The target is a DUF6894 domain-containing protein from Methylobacterium, and the sequence here may cover just one domain. The site spans helices, strands and loops, and mixes hydrophobic, polar and charged side chains.

Target sequence: MPRYFFHTRIGADTITDPTGTELRDADHAWDVARDTAQAAMQAETASRLLGAVLVVTDAEGEVVLEFPFAEAVTLAPDSDETVH

The binder is a 119-residue nanobody, starting from: QLQLVESGGGLVQPGGSLRLSCEASGFISIIKFTYWYRQAPGKQRELVAFILIGGLTGYADSVKGRFTISRDNAKNTVYLQMNSLRPEDTAIYYCVTTALERGRIVKYWGKGTPVTVSS

Structure prediction before any mutation:
């Protein structure tokens, strides 16, 4: 399975993912990036990540996608149920 | 189904250390985001630390330099190492993680592990 690296850009700094995660393909990587950002922006961590961007690269270092955490913020209904 | 179990809490003297564990048990998909929060009786809950899928970590100002969050992917476990504990760290500590299940974001949390710092 291809390996993708989920770096985080905050301002001028980039925090690199040293390990990466094996995923099915780039569409799967996009889903993981979106889900990560959505979860973080629905939690107490939102204010810490509002200006951050997920930058996903492949093993060759080529950028596959960028996902700003702020783009995960949506005008959703009041609340969704949690499992359990 | 994913289950979270916190452990490692207890009674400790000021200046002591504890390591909390947040172990995901059951079937595990991709854990994308984990954080710890704490809540003392009568107080609002406080974010303590977080770790993202790519390894970015963050800490509340009240714990910077004393607490360290880490992840062991082989064990599906997130740790919170708490050093130089103070009485004001007394609280119930909860971990929260997220996963993707059937195209939806789902949050999981444990029952909490109590930490008491008292001389």
């Amino acid at each position: 399975m291809p390996r993708y690296f989920f770096h985080t850009r905050i301002g001028a700094d980039t925090i690199t993912d040293p390990t990466g995660t094996e995923l099915r393909d780039a569409d799967h990587a996009w889903d993981v990036a979106r889900d990560t950002a959505q979860a973080a922006m629905q939690a107490e961590t939102a204010s810490r990540l509002l200006g951050a961007v997920l930058v996903v690269t492949d093993a060759e270092g080529e950028v596959v996608l960028e996902f700003p955490f702020a783009e995960a913020v949506t005008l959703a209904p009041d609340s969704d149920e949690t499992v359990h | 189904q994913l289950q979270l179990v916190e452990s490692g809490g207890g009674l400790v003297q000021p200046g002591g250390s504890l390591r909390l564990s947040c172990e995901a048990s059951g079937f595990i998909s991709i854990i994308k985001f984990t954080y710890w929060y704490r809540q003392a009786p009568g107080k609002q809950r406080e974010l303590v630390a977080f770790i993202l899928i790519g390894g970015l970590t963050g800490y509340a100002d009240s714990v910077k330099g004393r607490f360290t969050i880490s992840r062991d992917n082989a064990k599906n476990t997130v740790y919170l190492q708490m050093n130089s504990l103070r009485p004001e760290d007394t609280a119930i500590y909860y971990c929260v993680t997220t996963a993707l299940e059937r195209g939806r974001i789902v949050k999981y949390w444990g029952k909490g592990t109590p930490v008491t710092v008292s001389s």

Every structure described is a computer model, and every outcome is predicted from such models rather than measured. Residues are numbered sequentially along each chain, without an antibody numbering scheme, and all mutations are in the binder.

## Variant 1

What is the verdict on K107E, a charge reversal in CDR3?

It is predicted to be neutral. The starting design cannot be placed reliably on the target, so the lysine's contacts are unknown, and the glutamate finds no consistent partner. The starting design remains the running best.

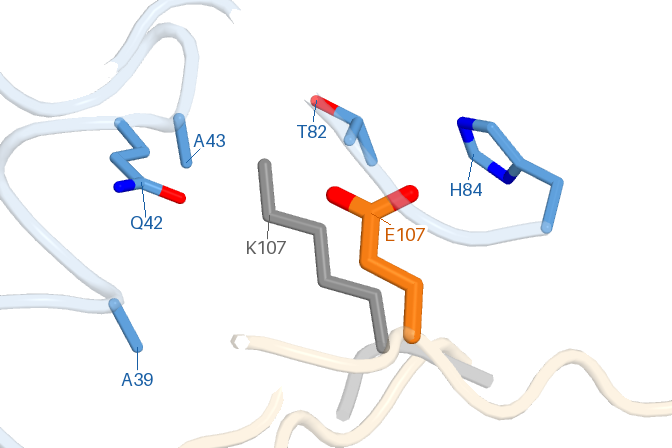
K107E is shown with the old side chain in gray, the new one in orange, and target residues including Q42, T82 and H84 in blue. The close-ups each come from a single predicted structure, whose polar contacts are dashed; the discussion ignores those that don't recur across predictions.

## Variant 2

Suppose CDR2 takes L52M/I53Y. Would that be an upgrade for binding?

No, a predicted downgrade. A flexible methionine and a bulky tyrosine replace two branched side chains, but neither design settles into a clear position, so contacts cannot explain the result.

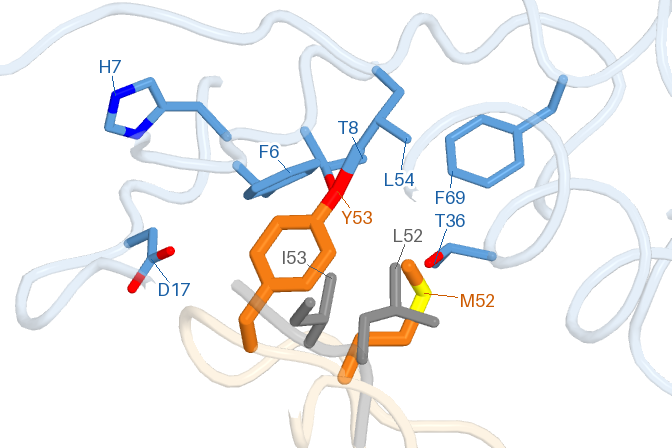
L52M/I53Y is shown with target F6, T8, T36 and F69.

## Variant 3

Can F33L/G54P, in CDR1 and CDR2, be regarded as beneficial for engaging the target?

No, it is modelled as detrimental. Leucine removes an aromatic ring and proline restricts a flexible backbone. With the placement uncertain before and after, neither can be singled out.

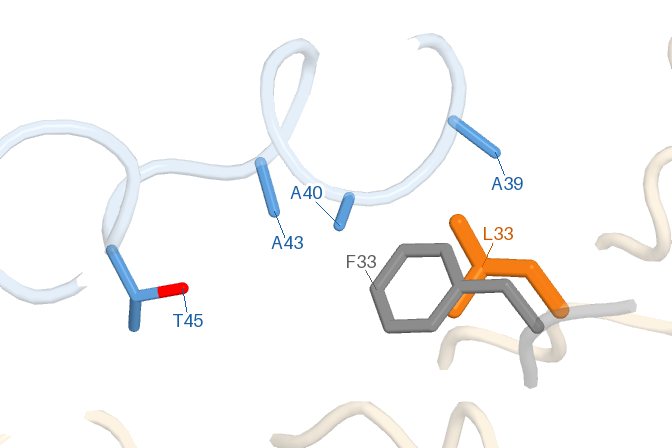
F33L is shown with target A39, A40, A43 and T45.

## Variant 4

Is G54D, in CDR2, a gain, a loss or neutral for binding?

A computed loss. Aspartate adds bulk and negative charge where glycine has no side chain, though neither model is dependable enough to reveal a cause.

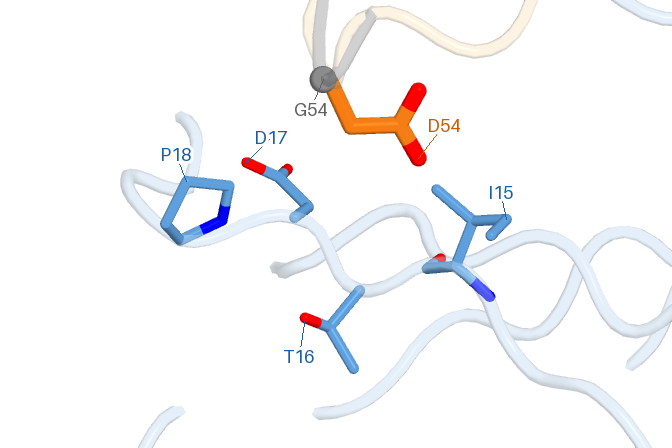
G54D is shown with target I15, T16, D17 and P18, with the old binder laid onto the new pose.

## Variant 5

What is the verdict on Y35N/L56E, in CDR1 and CDR2?

Detrimental, by prediction. Both mutations trade hydrophobic surface for polar groups, but the binder's position remains unresolved. The starting design is still the running best.

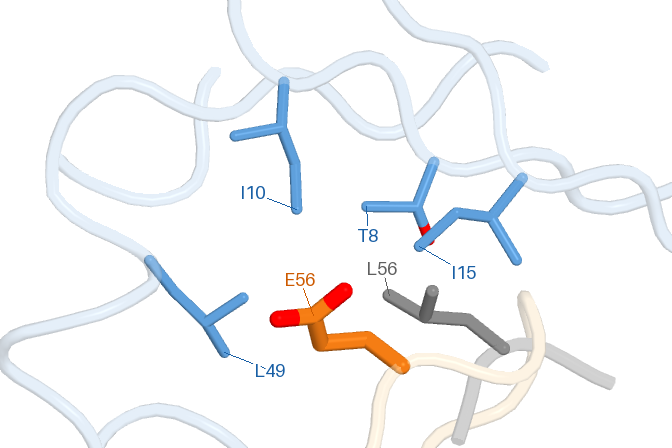
L56E is shown with target T8, I10, I15 and L49.

## Variant 6

Suppose G58N/L100Y goes into CDR2 and CDR3. Would binding improve?

Yes, this is a predicted upgrade, and it becomes the running best. The previously unplaced binder now has a defined interface. Its N58 hydrogen-bonds to target R48 and rests against it, while its Y100 lies against target D35. Asparagine offers a polar side chain that glycine lacks, which may help anchor CDR2, but the credit belongs to the pair.

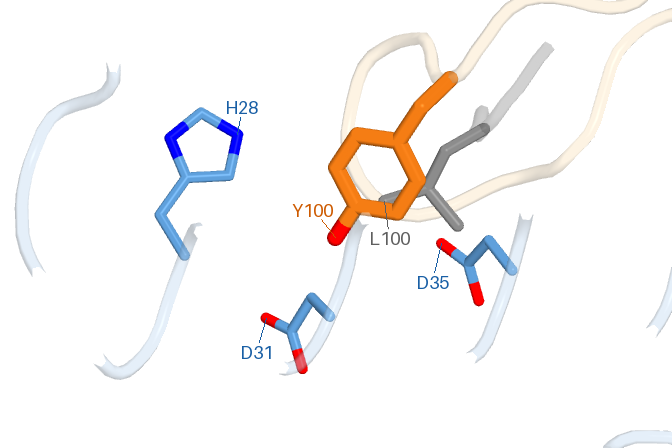
L100Y is shown with target H28, D31 and D35.

## Variant 7

Can F33W/F50I, in CDR1 and CDR2, be considered beneficial?

No, it is predicted to be strongly detrimental. In the running best, F33 meets target A39, A40 and T45, and F50 meets target T45, R48 and L49. The variant loses its reliable placement. Tryptophan may crowd the helix, or isoleucine may cover less surface than the ring it replaces.

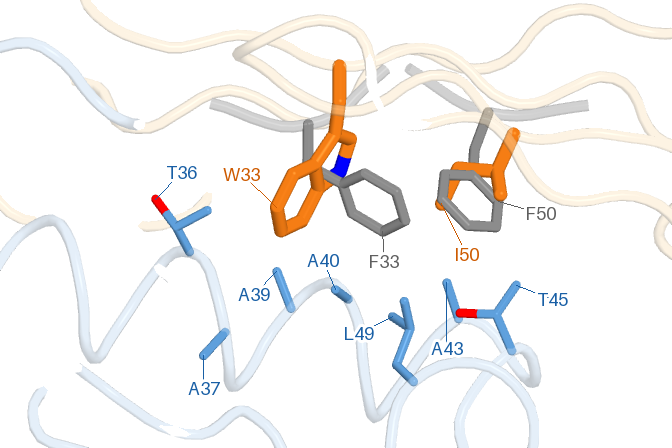
F33W/F50I is shown with target A39, A40, T45 and L49.

## Variant 8

Does L52M/L56S, in CDR2, count as a gain, a loss or neutral?

A large predicted loss. Binder L52 sits against target F69, and binder L56 against target T8, I10 and I15. After the mutations, no clear binding arrangement remains. These largely hydrophobic surfaces plausibly suit leucine better than a flexible methionine or a small, polar serine.

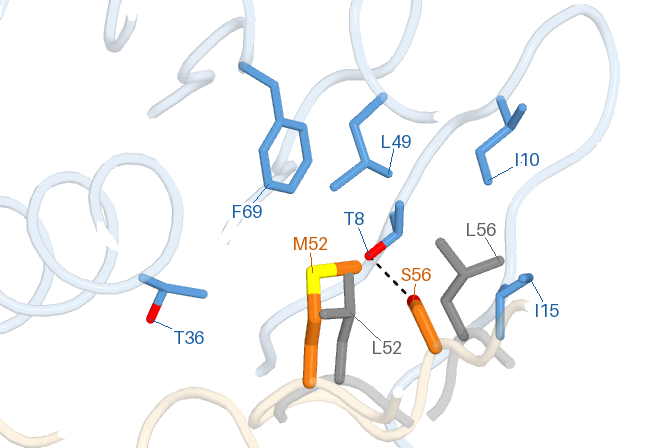
L52M/L56S is shown with target T8, I10, I15 and F69.

## Variant 9

What is the verdict on G54S, in CDR2?

It is computed to be severely detrimental. The glycine only grazes target F6, T16, D17 and P18, yet serine alone leaves the binder's position uncertain. Together with the aspartate and proline variants, this suggests that the loop needs glycine's small size or backbone freedom.

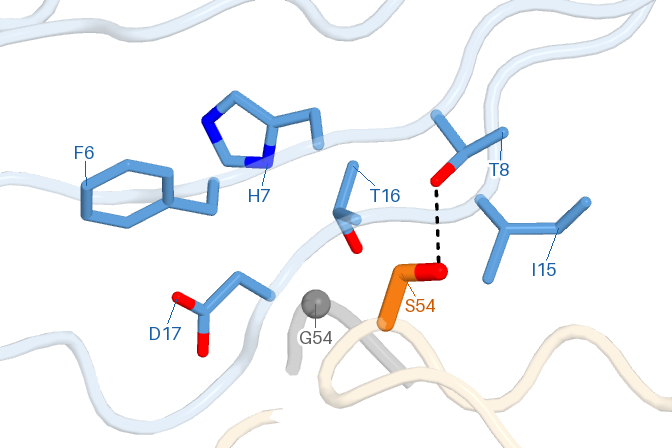
G54S is shown with target F6, I15, T16 and D17.

## Variant 10

Suppose CDR2 carries F50V/I53L. Would that be an upgrade?

No, a steep predicted downgrade. Binder F50 covers target T45, R48 and L49, and binder I53 leans on target F6, whereas the variant has no well-defined interface. Both replacements are hydrophobic, so size or shape probably matters at one position or both.

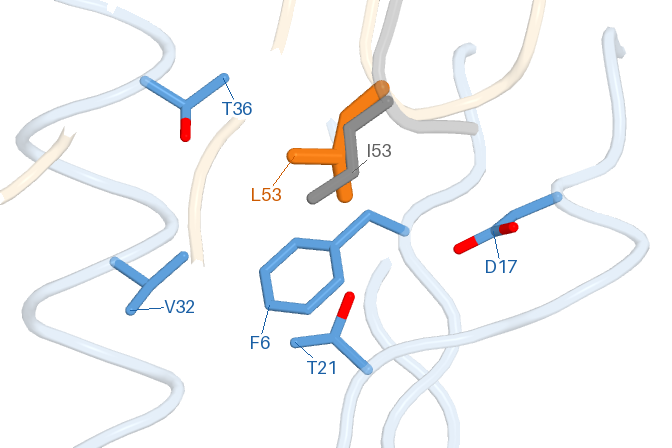
I53L is shown with target F6, V32 and T36.

## Variant 11

Can L52Y/I105V, in CDR2 and CDR3, be regarded as helpful for binding?

No, it is modelled as highly detrimental. Binder L52 contacts target F69, and binder I105 contacts target D35 and A39, but the variant cannot be placed with confidence. Tyrosine may be too bulky beside target F69, although the shorter valine could also contribute.

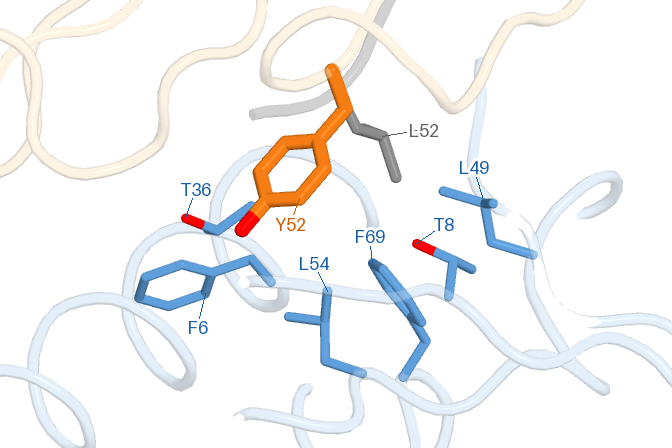
L52Y is shown with target T36, L49 and F69, with the variant laid onto the earlier design's pose.

## Variant 12

Is K32L/Y100R, in CDR1 and CDR3, a gain, a loss or neutral?

A large predicted gain, and the new running best. Binder K32 touches target V32 and T36 and forms a salt bridge with D35. Leucine gives up that bridge and nestles against target D35 and T36.

Where binder Y100 simply rests on target D35, arginine forms salt bridges with target D31 and D35 and touches V32. This pairing with the acidic helix face probably outweighs repulsion from nearby target R34, though neither mutation is tested alone. Binder I30 also gains contact with target V32, and binder Y59 a backbone hydrogen bond to target R48.

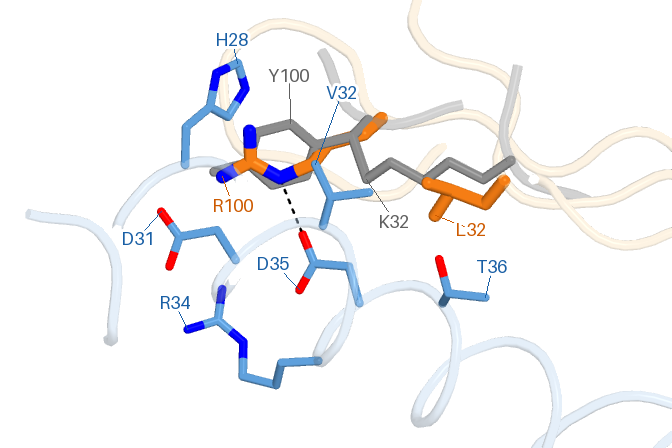
K32L/Y100R is shown with target D31, V32, R34, D35 and T36.

## Variant 13

What is the verdict on F33V, in CDR1?

It is predicted to be beneficial and joins the running best. Phenylalanine presses against target A39, A40 and A43, while valine only brushes T36, A39 and A40.

The smaller side chain may let its neighbours approach the helix: binder Y35 gains a hydrogen bond to the backbone of target A39, and binder L52 and I53 reach target T36. That apparently offsets losing the salt bridge from binder R45 to target E44 and the contact between binder F50 and target T45.

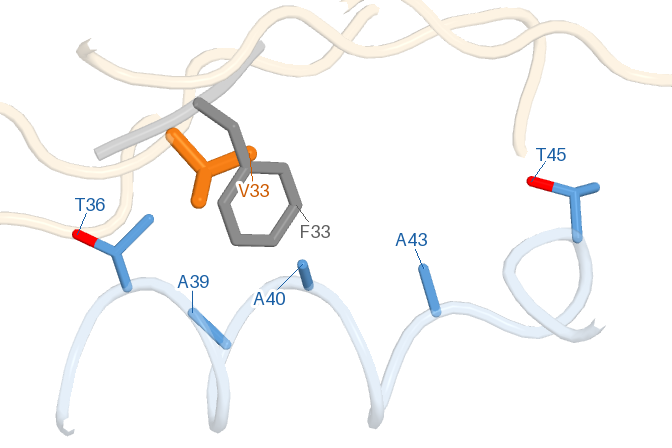
F33V is shown with target T36, A39, A40 and A43.

## Variant 14

Suppose L32P/K107F goes into CDR1 and CDR3. Would binding improve?

No, this is a modelled downgrade. Proline keeps leucine's contacts with target D35 and T36. Binder K107 only skims target E81, T82 and V83, whereas phenylalanine lies against target Q42, and binder V33 gains firmer helix contacts.

However, binder R100 trades its salt bridge with target D31 for contact with R34, and binder N73 loses its hydrogen bond to target T19. These polar losses may outweigh the added packing.

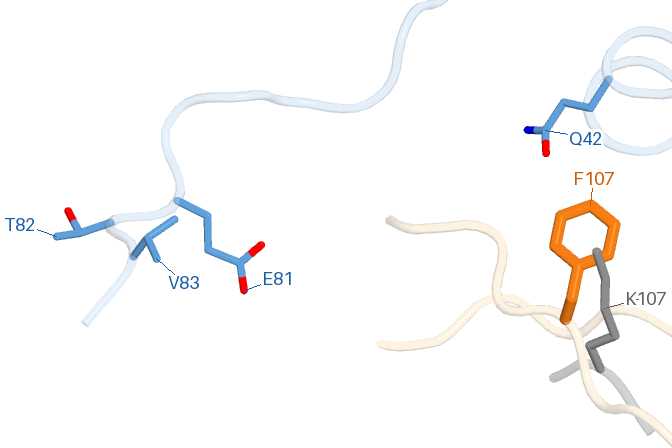
K107F is shown with target Q42, E81, T82 and V83.

## Variant 15

Can L32Y/K107T, at the same positions, be regarded as beneficial?

No, it is predicted to be detrimental. Tyrosine keeps leucine's contacts, reaches target V32 and hydrogen-bonds to target D35, while threonine has no lasting partner. Binder R100 again loses its salt bridge with target D31, a plausible shared cause for this setback and the previous one.

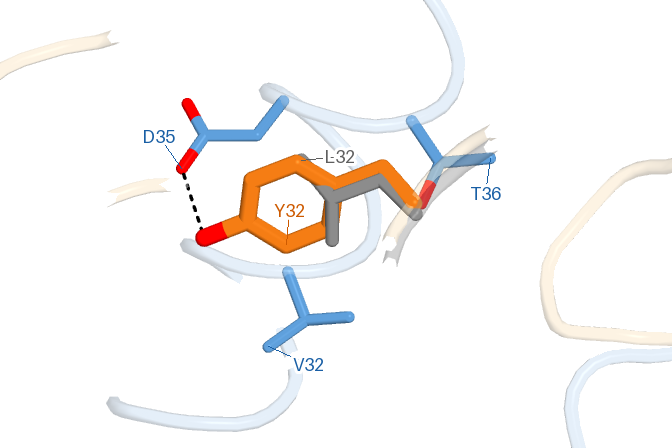
L32Y is shown with target V32, D35 and T36.

## Variant 16

Does G103S/I105L, in CDR3, count as a gain, a loss or neutral?

Neutral in the models, so the running best stays. Neither glycine nor serine at 103 engages the target consistently, and leucine at 105 meets target D35 as isoleucine does.

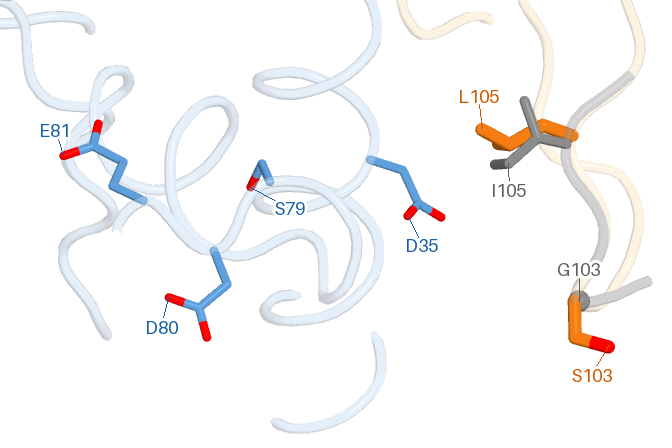
G103S/I105L is shown with target D35, S79, D80 and E81.

## Variant 17

What is the verdict on I105L/V106Y, in CDR3?

It is predicted to be neutral and is not carried forward. Leucine preserves the contact with target D35, and position 106 has no regular partner as valine or tyrosine. Binder I30 loses touch with target V32 at little apparent cost.

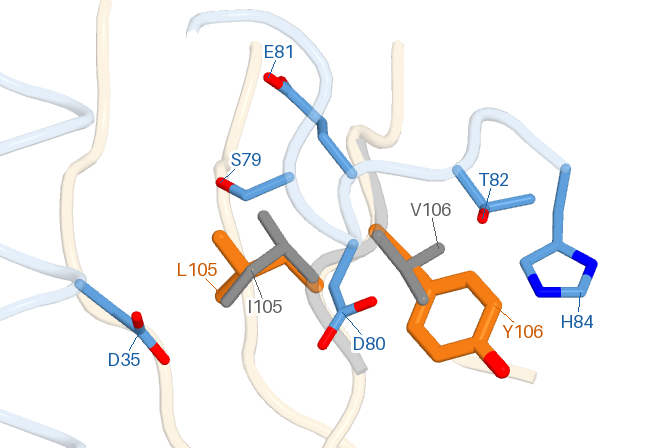
I105L/V106Y is shown with target D35, E81, T82 and H84.

## The overall best

Which design ranks highest?

Variant 13, which differs from the start by K32L/F33V/G58N/L100R. It is predicted to bind far better than the starting design, with a confidently modelled interface.

Its sequence: QLQLVESGGGLVQPGGSLRLSCEASGFISIILVTYWYRQAPGKQRELVAFILIGGLTNYADSVKGRFTISRDNAKNTVYLQMNSLRPEDTAIYYCVTTARERGRIVKYWGKGTPVTVSS

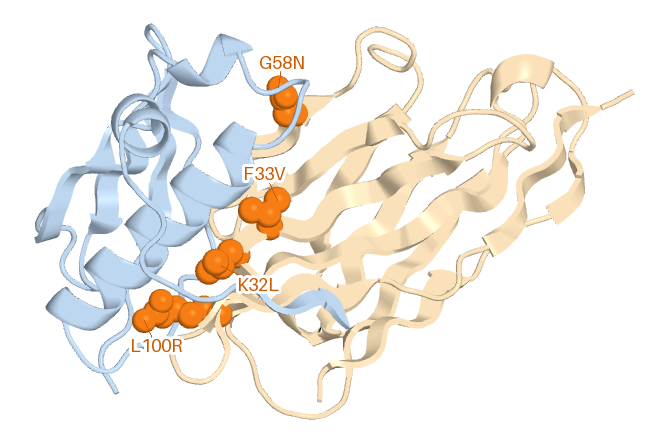
The final complex shows the target in pale blue and the binder in pale orange, with side chains that differ from the start as orange spheres.

## What does this target want from a binder?

Along the target's helix, the predictions favor arginine at binder position 100, paired with target D31 and D35, together with leucine at 32 and a compact valine at 33. Binder Y35 supplies a hydrogen bond to the helix backbone. Further polar anchors come from binder N58, bonded to target T45 and R48, and framework N73, bonded to target T19.

In CDR2, they favor hydrophobic side chains of particular shapes: aromatic F50 against target A40, A43 and L49, and branched L52, I53 and L56 against a surface that includes target F6, I15, T36 and F69. Most of that evidence comes from paired mutations, while the preference for glycine at 54 is tested directly.

The predictions tolerate the changes tried at binder positions 103 and 106, and leucine at 105. They argue against adding a side chain at 54, reshaping CDR2's hydrophobic residues or making them polar, placing a large ring at 33, and gaining extra contacts at the expense of the salt bridge to target D31.